Mutational analysis of a nanobody designed against FabZ

The target was 3-hydroxyacyl-[acyl-carrier-protein] dehydratase FabZ from Chloroflexus aggregans.

Target sequence: MLSIQEIMALIPHRYPFLLVDRIVELEPGVRAVGEKLVSANEPYFQGHFPGNPIMPGVLILEALAQTGAVAALSLPEHAGKLVLFAGIDGARFKRVVRPGDTLRLEVQLERMRRGIGKGQARATVADQLACEAELLFAVTDPTK

Starting nanobody (the binder, numbered sequentially): EVQLVESGGGLVQAGGSLRLSCVASGITLGDGFQAWYRQPPGNERDWVATILGGATFYADSVKGRFTVSRDNAKNTLYLQMNSLEPEDTATYYCWDRESNIWGQGTLVTVSS

Co-folded model of the target and the binder:
């Protein structure tokens, strides 16, 4: 299991936009399984929604993308690069996620084609589907 | 000069064991990200195992048979290979992510 410090060695995301707490399964370039412990202290709950904290569905997608980035950036040919969204297809949100929930974040990567990769992504809470999507991404050199 | 040098390969009968070593010079392995890869004859390079900090991960084909470890006093990465099968025949490479340096490889041949 990768800790937060080890995740930060693999992906560039940092507070307040690092949304994966642990990696429990990893096969470089093929798949990763992450976990996010959803806490009442997270800054987006101030506005989403006052008096009714609900994790934004788009941030569940971001957490899935960061999990996939761990798998992609673990490949030798991708070390030190950035992973950027190229698209999101078929996103469905099946369960409201609240403080106190643990998200299990599963991403299965497909082979890259013409610089674009695909990932099949599923987030669950207590084994029940909360979010699923197909993530399209590009791996690129950092600018600057 | 940064180098990774693998050793410990050879010919072994199926069911046997080998321990591969990867000695680093010019860099410190530390708690960093290192991996073992293997390239079977005539095939692409396959991931075998990863170590980062105290975490280890294995390809399904070697899980339960292979163990990656690190000895920081000797600046050496290890791969303990048990219950070897003919399909494990390959050149084995170590890789350090921070330096992006590969070793030159050590050949393992598993006879039936």
């Amino acid at each position: 299991m990768l800790s937060i410090q080890e995740i930060m060695a693999l992906i560039p995301h940092r507070y307040p936009f690092l949304l994966v707490d642990r990696i429990v399964e990893l096969e470089p370039g093929v798949r990763a399984v992450g976990e996010k412990l959803v806490s009442a202290n997270e800054p987006y709950f101030q506005g989403h929604f006052p008096g009714n904290p609900i994790m934004p569905g788009v941030l569940i997608l971001e957490a899935l993308a960061q999990t996939g980035a761990v798998a992609a950036l673990s490949l030798p040919e991708h070390a030190g690069k950035l992973v950027l969204f190229a698209g999101i297809d078929g996103a469905r949100f099946k369960r409201v996620v609240r403080p106190g929930d643990t998200l299990r974040l599963e991403v299965q990567l497909e082979r890259m084609r013409r610089g674009i990769g695909k990932g099949q992504a599923r987030a669950t809470v207590a084994d029940q589907l909360a979010c699923e999507a197909e993530l399209l991404f590009a791996v690129t050199d950092p600018t600057k | 000069e940064v180098q990774l040098v693998e050793s410990g390969g050879g010919l072994v009968q199926a069911g046997g064991s080998l321990r591969l070593s990867c000695v680093a010079s010019g860099i410190t392995l530390g708690d960093g990200f290192q991996a073992w890869y293997r390239q079977p004859p005539g095939n692409e390079r396959d991931w075998v195992a990863t170590i980062l900090g105290g975490a280890t991960f294995y390809a399904d084909s070697v899980k339960g048979r292979f163990t990656v470890s690190r000895d920081n006093a000797k600046n050496t990465l290890y791969l303990q290979m048990n219950s070897l099968e003919p399909e494990d025949t390959a050149t084995y490479y170590c890789w350090d992510r921070e330096s992006n340096i590969w070793g030159q490889g050590t050949l393992v041949t598993v006879s039936s």

All structures and binding effects described here, however plausible, were computed rather than measured.

Thr56→Ile/Asn100→Lys was predicted to improve binding over the starting design and became the reference. Binder position 56, in CDR2, had no stable target contact before or after. In CDR3, Asn100 had grazed target Pro76, whereas lysine grazed target Ala79. These marginal contacts did not explain the gain or assign it to either mutation.

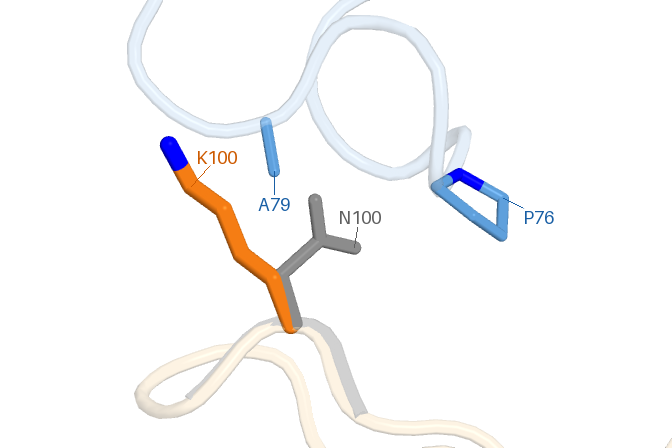
Asn100→Lys near target Pro76 and Ala79, with the old side chain in gray, the new one in orange and target residues in blue. Here and below, any dashes link polar atoms that lie close in one sampled model; the description keeps to bonds found in a majority of the models.

For the Arg97→His variant, predicted affinity fell far below the reference. In CDR3, Arg97 had hydrogen-bonded to the backbone of target Leu10 and Leu73 and rested against Leu10 and Ala79. Histidine kept only the Ala79 contact. Arginine's long side chain ends in a group that can donate hydrogen bonds to several carbonyls, which the shorter histidine probably could not reach.

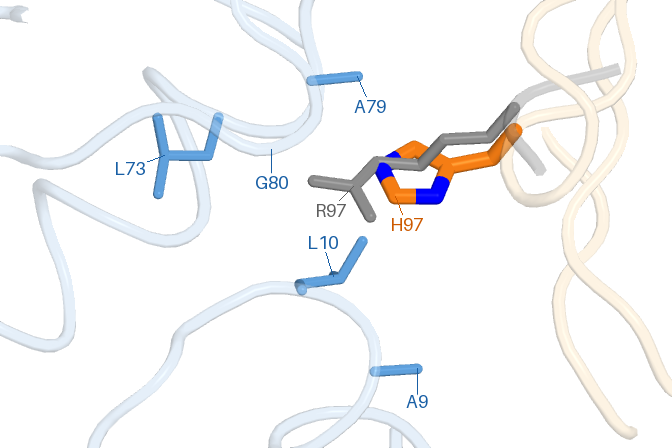
Arg97→His with target Ala9, Leu10, Leu73, Ala79 and Gly80.

Leu52→Trp/Gly53→Tyr sharply decreased predicted affinity. In CDR2, Leu52 had nestled against target Leu2, Glu6 and Leu10, with Gly53 just reaching Glu6. The variant could not be placed reliably on the target. Adjacent bulky rings may have crowded this part of the interface, though their individual effects were unresolved.

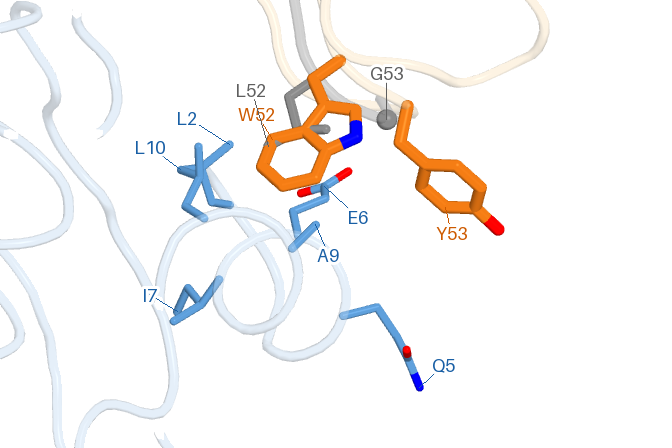
Leu52→Trp/Gly53→Tyr with target Leu2, Glu6, Leu10 and nearby residues.

Gly30→Asp/Leu52→Met/Arg97→His was flagged with a large drop in computed affinity. Position 30 in CDR1 made no lasting contact, Met52 kept leucine's partners, and the binder's Gly53 backbone gained a hydrogen bond to target Glu6. His97 touched target Leu10 and Ala79 but again lacked arginine's backbone hydrogen bonds. Since that mutation had been damaging alone, it was the likeliest cause.

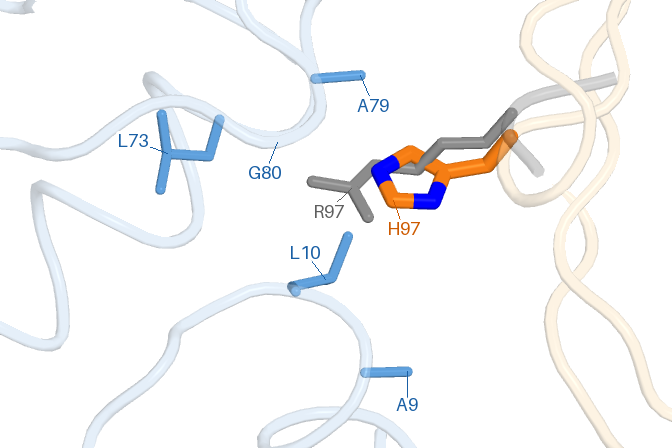
Arg97→His beside target Leu10, Leu73, Ala79 and their neighbours.

The Leu52→Met/Lys100→Asn variant was expected to bind more tightly and became the reference, retaining Ile56. Like leucine, Met52 lay against target Leu2, Glu6 and Leu10, while the restored Asn100 brushed target Pro76 in place of Ala79. Flexible, unbranched methionine may have fitted this largely nonpolar patch more closely, but its effect was not isolated.

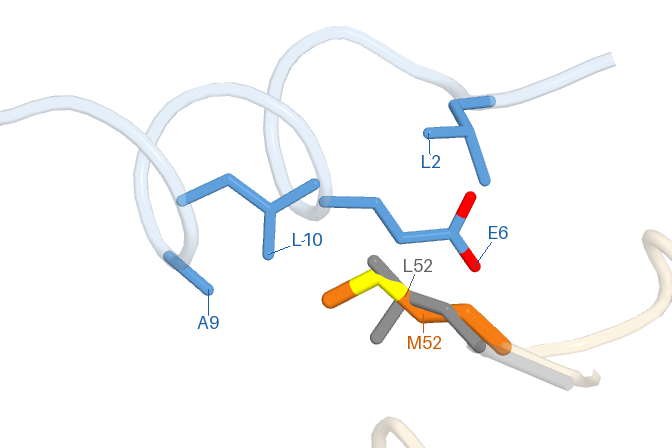
Leu52→Met with target Leu2, Glu6, Ala9 and Leu10.

With Phe33→Ile/Met52→Tyr, predicted affinity sank far below the reference. Phe33 in CDR1 had spanned target Leu10 and Ser74, whereas isoleucine reached only Leu10. Tyr52 kept methionine's contacts and added target Leu26. Either reduced coverage at position 33 or a poorly fitting ring at 52 could have been responsible.

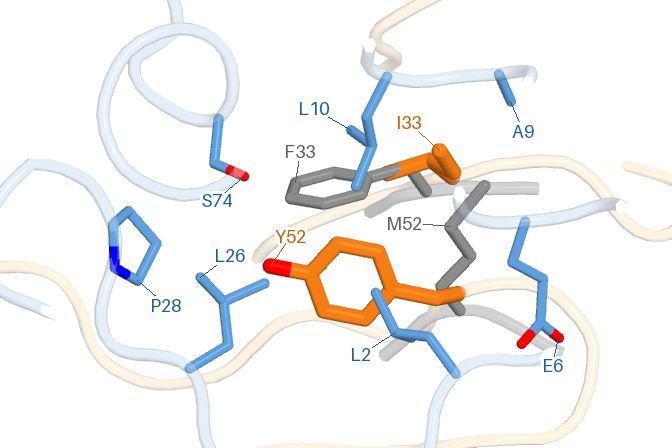
Phe33→Ile/Met52→Tyr with target Leu2, Glu6, Leu10, Leu26 and Ser74.

Glu98→Lys appeared to improve binding in the predictions and was carried into the reference. Neither side chain at this CDR3 position had a persistent target contact, so direct interactions offered no explanation. The charge reversal may have acted at a distance, since the target site included Glu6, Glu25 and Glu27, or it may have influenced the loop's shape.

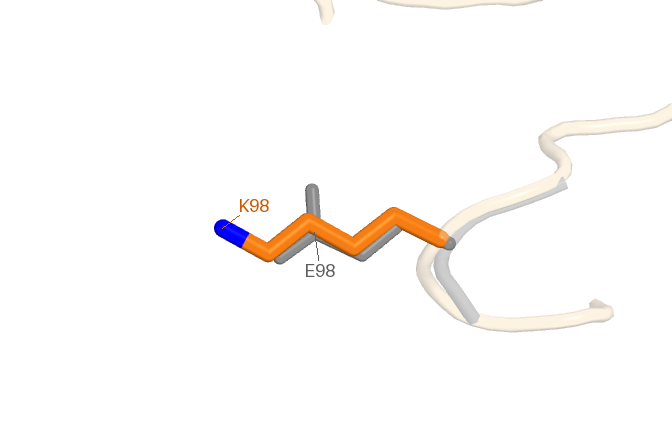
Glu98→Lys, with no target residue close enough to be drawn.

For Gly54→Leu/Phe57→Leu, modelled affinity fell steeply. In CDR2, position 54 remained at the fringe of target Glu6. Phe57 had covered target Leu2, Glu25 and Leu26, but leucine retained only Leu26. Elsewhere, the binder's Phe33 lost target Ser74, Ala55 lost target Met1, and Arg97 lost a hydrogen bond to the target's Ala9 backbone. Removing the broad ring may have loosened the wider interface, although Leu54 could also have contributed.

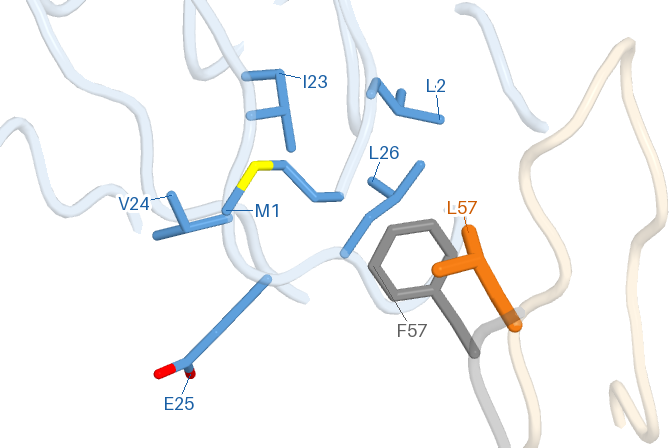
Phe57→Leu with target Met1, Leu2 and Ile23 through Leu26.

Met52→Lys/Gly53→His/Ala55→Lys greatly decreased predicted affinity, and no dependable binding arrangement emerged. Met52 had contacted target Leu2, Glu6 and Leu10, Gly53 had skimmed Glu6, and Ala55 had rested on Met1. Despite the nearby glutamate, this surface was mostly hydrophobic, so burying charges or adding bulk there was plausibly costly.

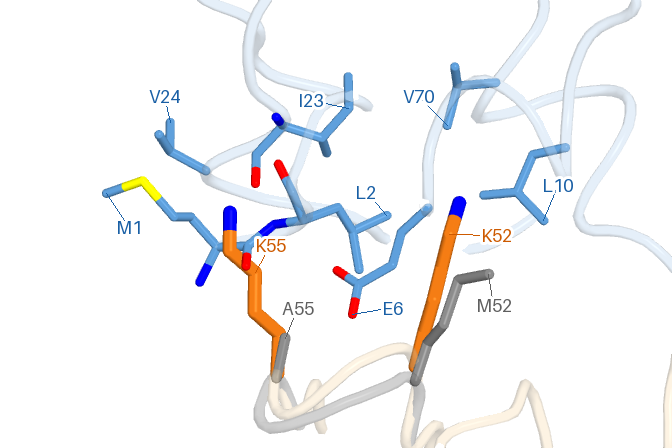
Met52→Lys and Ala55→Lys laid onto the earlier design's pose, near target Met1, Leu2, Glu6 and Leu10.

Met52→Ile registered a decrease in computed affinity, though not a severe one. Isoleucine kept target Leu2 and Glu6 but lost Leu10. The binder's Trp95 also lost target Ala79, and Arg97 its hydrogen bond to target Ala9. Isoleucine branches closer to the backbone than leucine and is shorter than methionine, suggesting that shape mattered here as well as hydrophobicity.

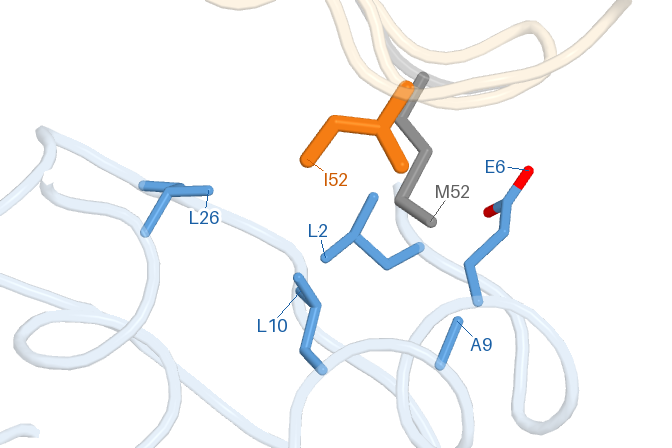
Met52→Ile with target Leu2, Glu6, Ala9, Leu10 and Leu26.

The Met52→Phe/Ala55→Ser/Lys98→Glu variant was expected to bind far less tightly than the reference. Phe52 preserved methionine's contacts, Ser55 stayed against target Met1 and added a hydrogen bond to its backbone, and position 98 still had no stable partner. The contacts did not account for the loss. Reversing the favorable Glu98→Lys mutation probably contributed, and the rigid ring at 52 may have done so too.

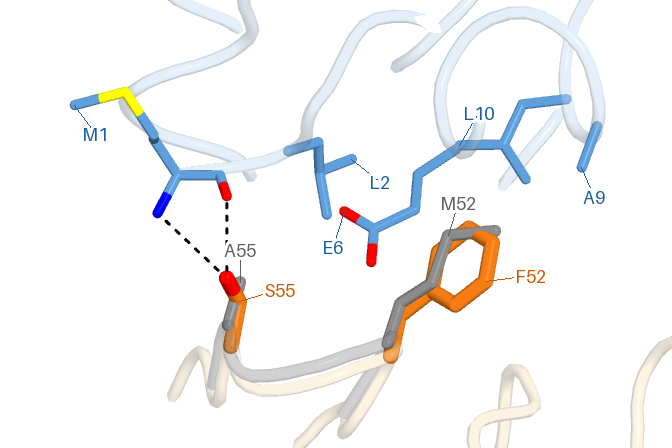
Met52→Phe/Ala55→Ser with target Met1, Leu2, Glu6, Ala9 and Leu10.

With Ala55→Val/Trp95→Phe, predicted affinity dropped far beneath the reference. Val55 added target Leu2 to the existing Met1 contact. In CDR3, Trp95 had stretched across target Pro76 and Ala79, while phenylalanine's smaller ring met only Pro76. The lost coverage was a plausible cause, but crowding by valine could not be excluded.

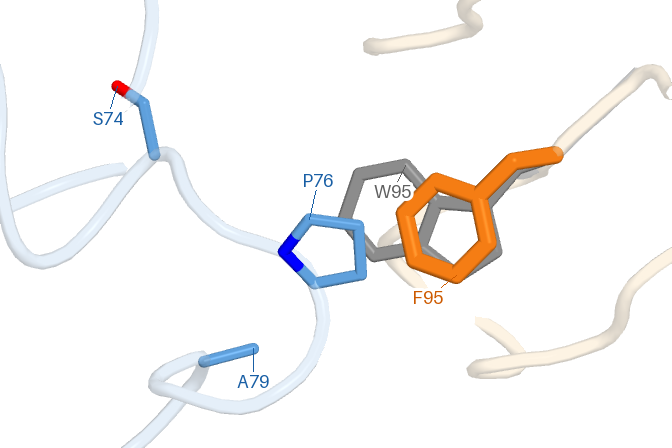
Trp95→Phe with target Ser74, Pro76 and Ala79.

Phe33→Glu/Trp95→Val appeared to impair binding severely, and the modelling gave no trustworthy placement. The variant removed both the ring against target Leu10 and Ser74 and the ring against target Pro76 and Ala79. A charged glutamate and a small valine were probably poor replacements for those broad nonpolar faces.

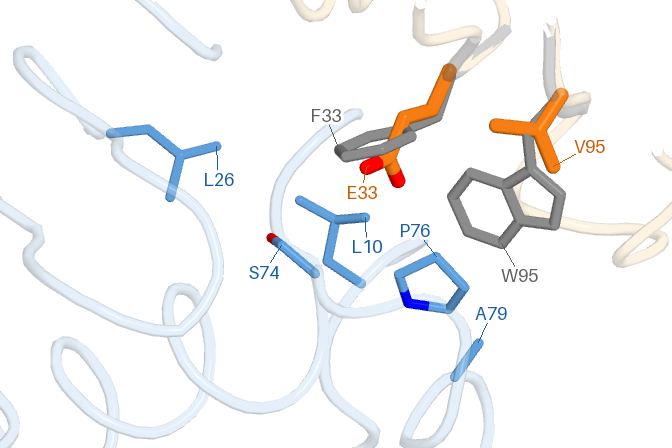
Phe33→Glu/Trp95→Val laid onto the earlier design's pose, with target Leu10, Leu26, Ser74, Pro76 and Ala79.

For Asp31→Lys/Gly54→Asn/Asn100→Lys, predicted affinity rose, and this variant became the reference. Position 31 in CDR1 had no stable contact, and Asn54, like glycine, only brushed target Glu6. Lys100 settled against target Ala79, replacing a glancing contact with Pro76, although Arg97 lost its hydrogen bond to target Ala9. The new packing or added positive charge may have helped, but no mutation could be credited individually.

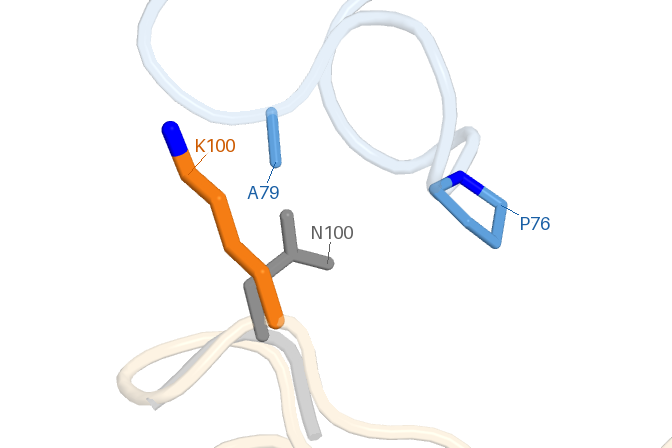
Asn100→Lys with target Pro76 and Ala79.

Phe57→Leu/Arg97→Asn markedly decreased modelled affinity. Leu57 again held target Leu26 but not Leu2 or Glu25, and the binder's Ala55 lost target Met1. Asn97 gave up the backbone hydrogen bonds to target Leu10 and Leu73 and the packing against Leu10, scarcely reaching Ala79. Like histidine, asparagine was probably too short to stand in for arginine.

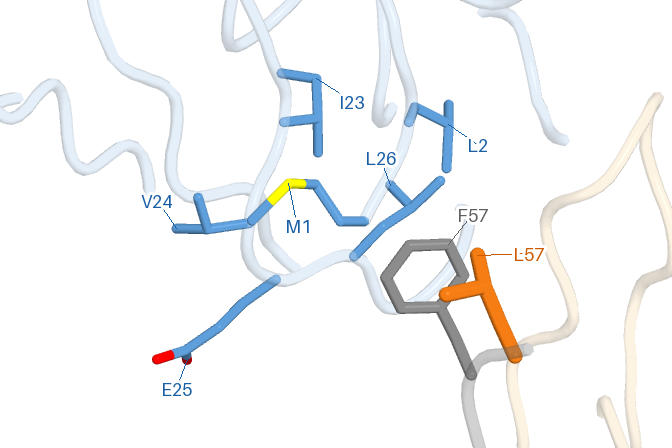
Phe57→Leu beside target Leu2, Glu25, Leu26 and their neighbours.

Met52→Arg/Asn54→His/Phe57→Trp showed a large fall in computed affinity, and its position on the target was uncertain. Met52 and Phe57 had both contacted target Leu2, while Asn54 lay at the edge of Glu6. As with lysine, a charge at position 52 may have been unwelcome beside the target's leucines, though the larger side chains at 54 and 57 might also have interfered.

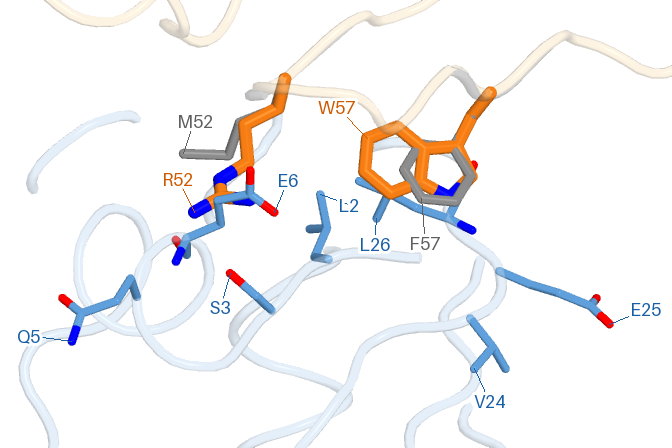
Met52→Arg and Phe57→Trp laid onto the earlier design's pose, near target Leu2, Glu6, Glu25 and Leu26.

The Phe33→Leu/Phe57→Leu variant was expected to bind much less tightly than the reference. Leu33 kept target Leu10 but lost Ser74, and Leu57 kept only target Leu26. The binder's Ala55 and Lys100 also lost target Met1 and Ala79, respectively. Leucine preserved hydrophobicity but apparently could not cover as much surface as the flat rings.

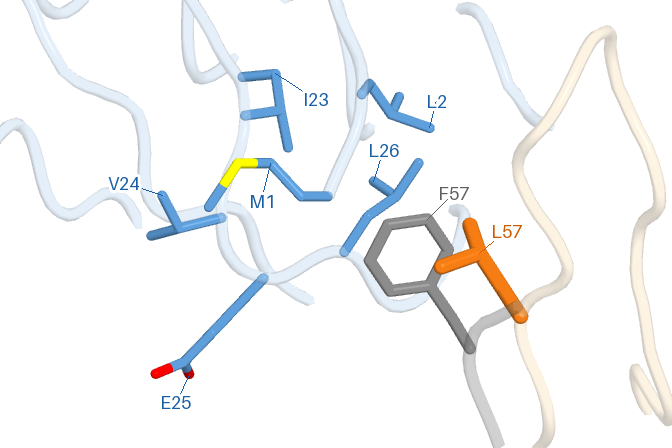
Phe57→Leu with target Met1, Leu2, Glu25, Leu26 and adjacent residues.

With Asn54→Phe/Phe57→Trp, predicted affinity sank well below the reference, a large loss. Phe54 still only grazed target Glu6, and Trp57 retained target Leu2, Glu25 and Leu26, so the contacts left the result unexplained. The extra bulk gained no new partners and may have strained CDR2.

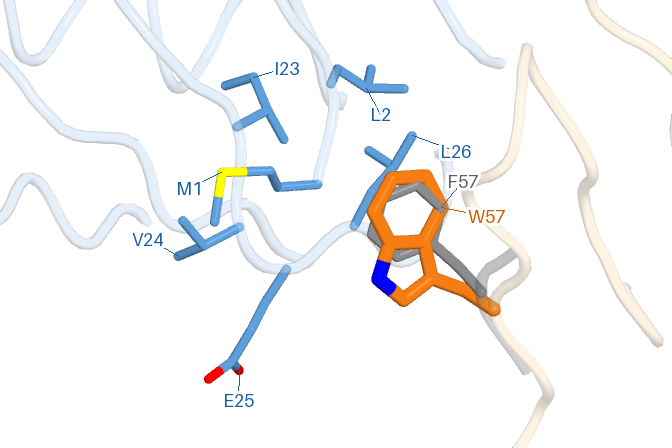
Phe57→Trp with target Met1, Leu2 and Ile23 through Leu26.

The best design overall carried Asp31→Lys/Leu52→Met/Gly54→Asn/Thr56→Ile/Glu98→Lys/Asn100→Lys. It was predicted to bind far better than the starting nanobody, with a confidently modelled interface.

Final sequence: EVQLVESGGGLVQAGGSLRLSCVASGITLGKGFQAWYRQPPGNERDWVATIMGNAIFYADSVKGRFTVSRDNAKNTLYLQMNSLEPEDTATYYCWDRKSKIWGQGTLVTVSS

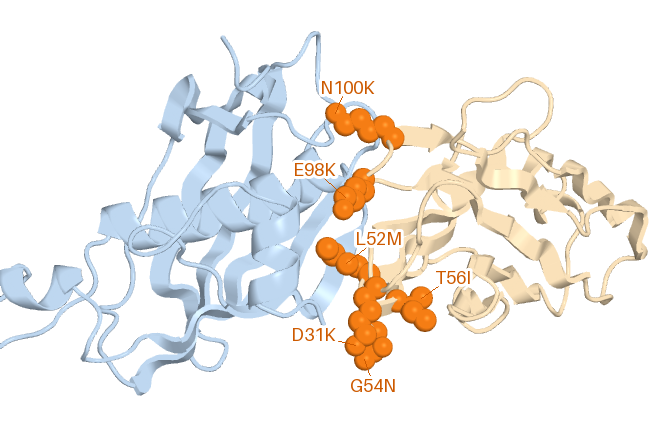
The whole final complex, with the target in pale blue, the binder in pale orange and side chains that differ from the start as orange spheres.

The predictions favored a binder that covered this target's largely nonpolar site with aromatic rings: Phe33 against target Leu10 and Ser74, Phe57 against target Leu2, Glu25 and Leu26, and Trp95 against target Pro76 and Ala79. All variants replacing these rings fared poorly, although each carried other mutations. Arg97 supplied the reach for hydrogen bonds to the target backbone at Leu10 and Leu73. Position 52 favored a flexible, medium-sized hydrophobic side chain against target Leu2, Glu6 and Leu10, with methionine preferred over isoleucine. Small Ala55 met target Met1. The untested framework residues Tyr37 and Trp102 contacted target Pro76, and Trp47 contacted target Glu27 and Pro28.

At the periphery, the predictions favored lysine over glutamate at binder position 98. Lys31, Asn54, Ile56 and Lys100 were supported only in combination, and an improved variant had also restored Asn100. The predictions argued against shortening Arg97, shrinking the aromatic contacts, placing a charge or ring at position 52, and adding bulky side chains at positions 53 and 54.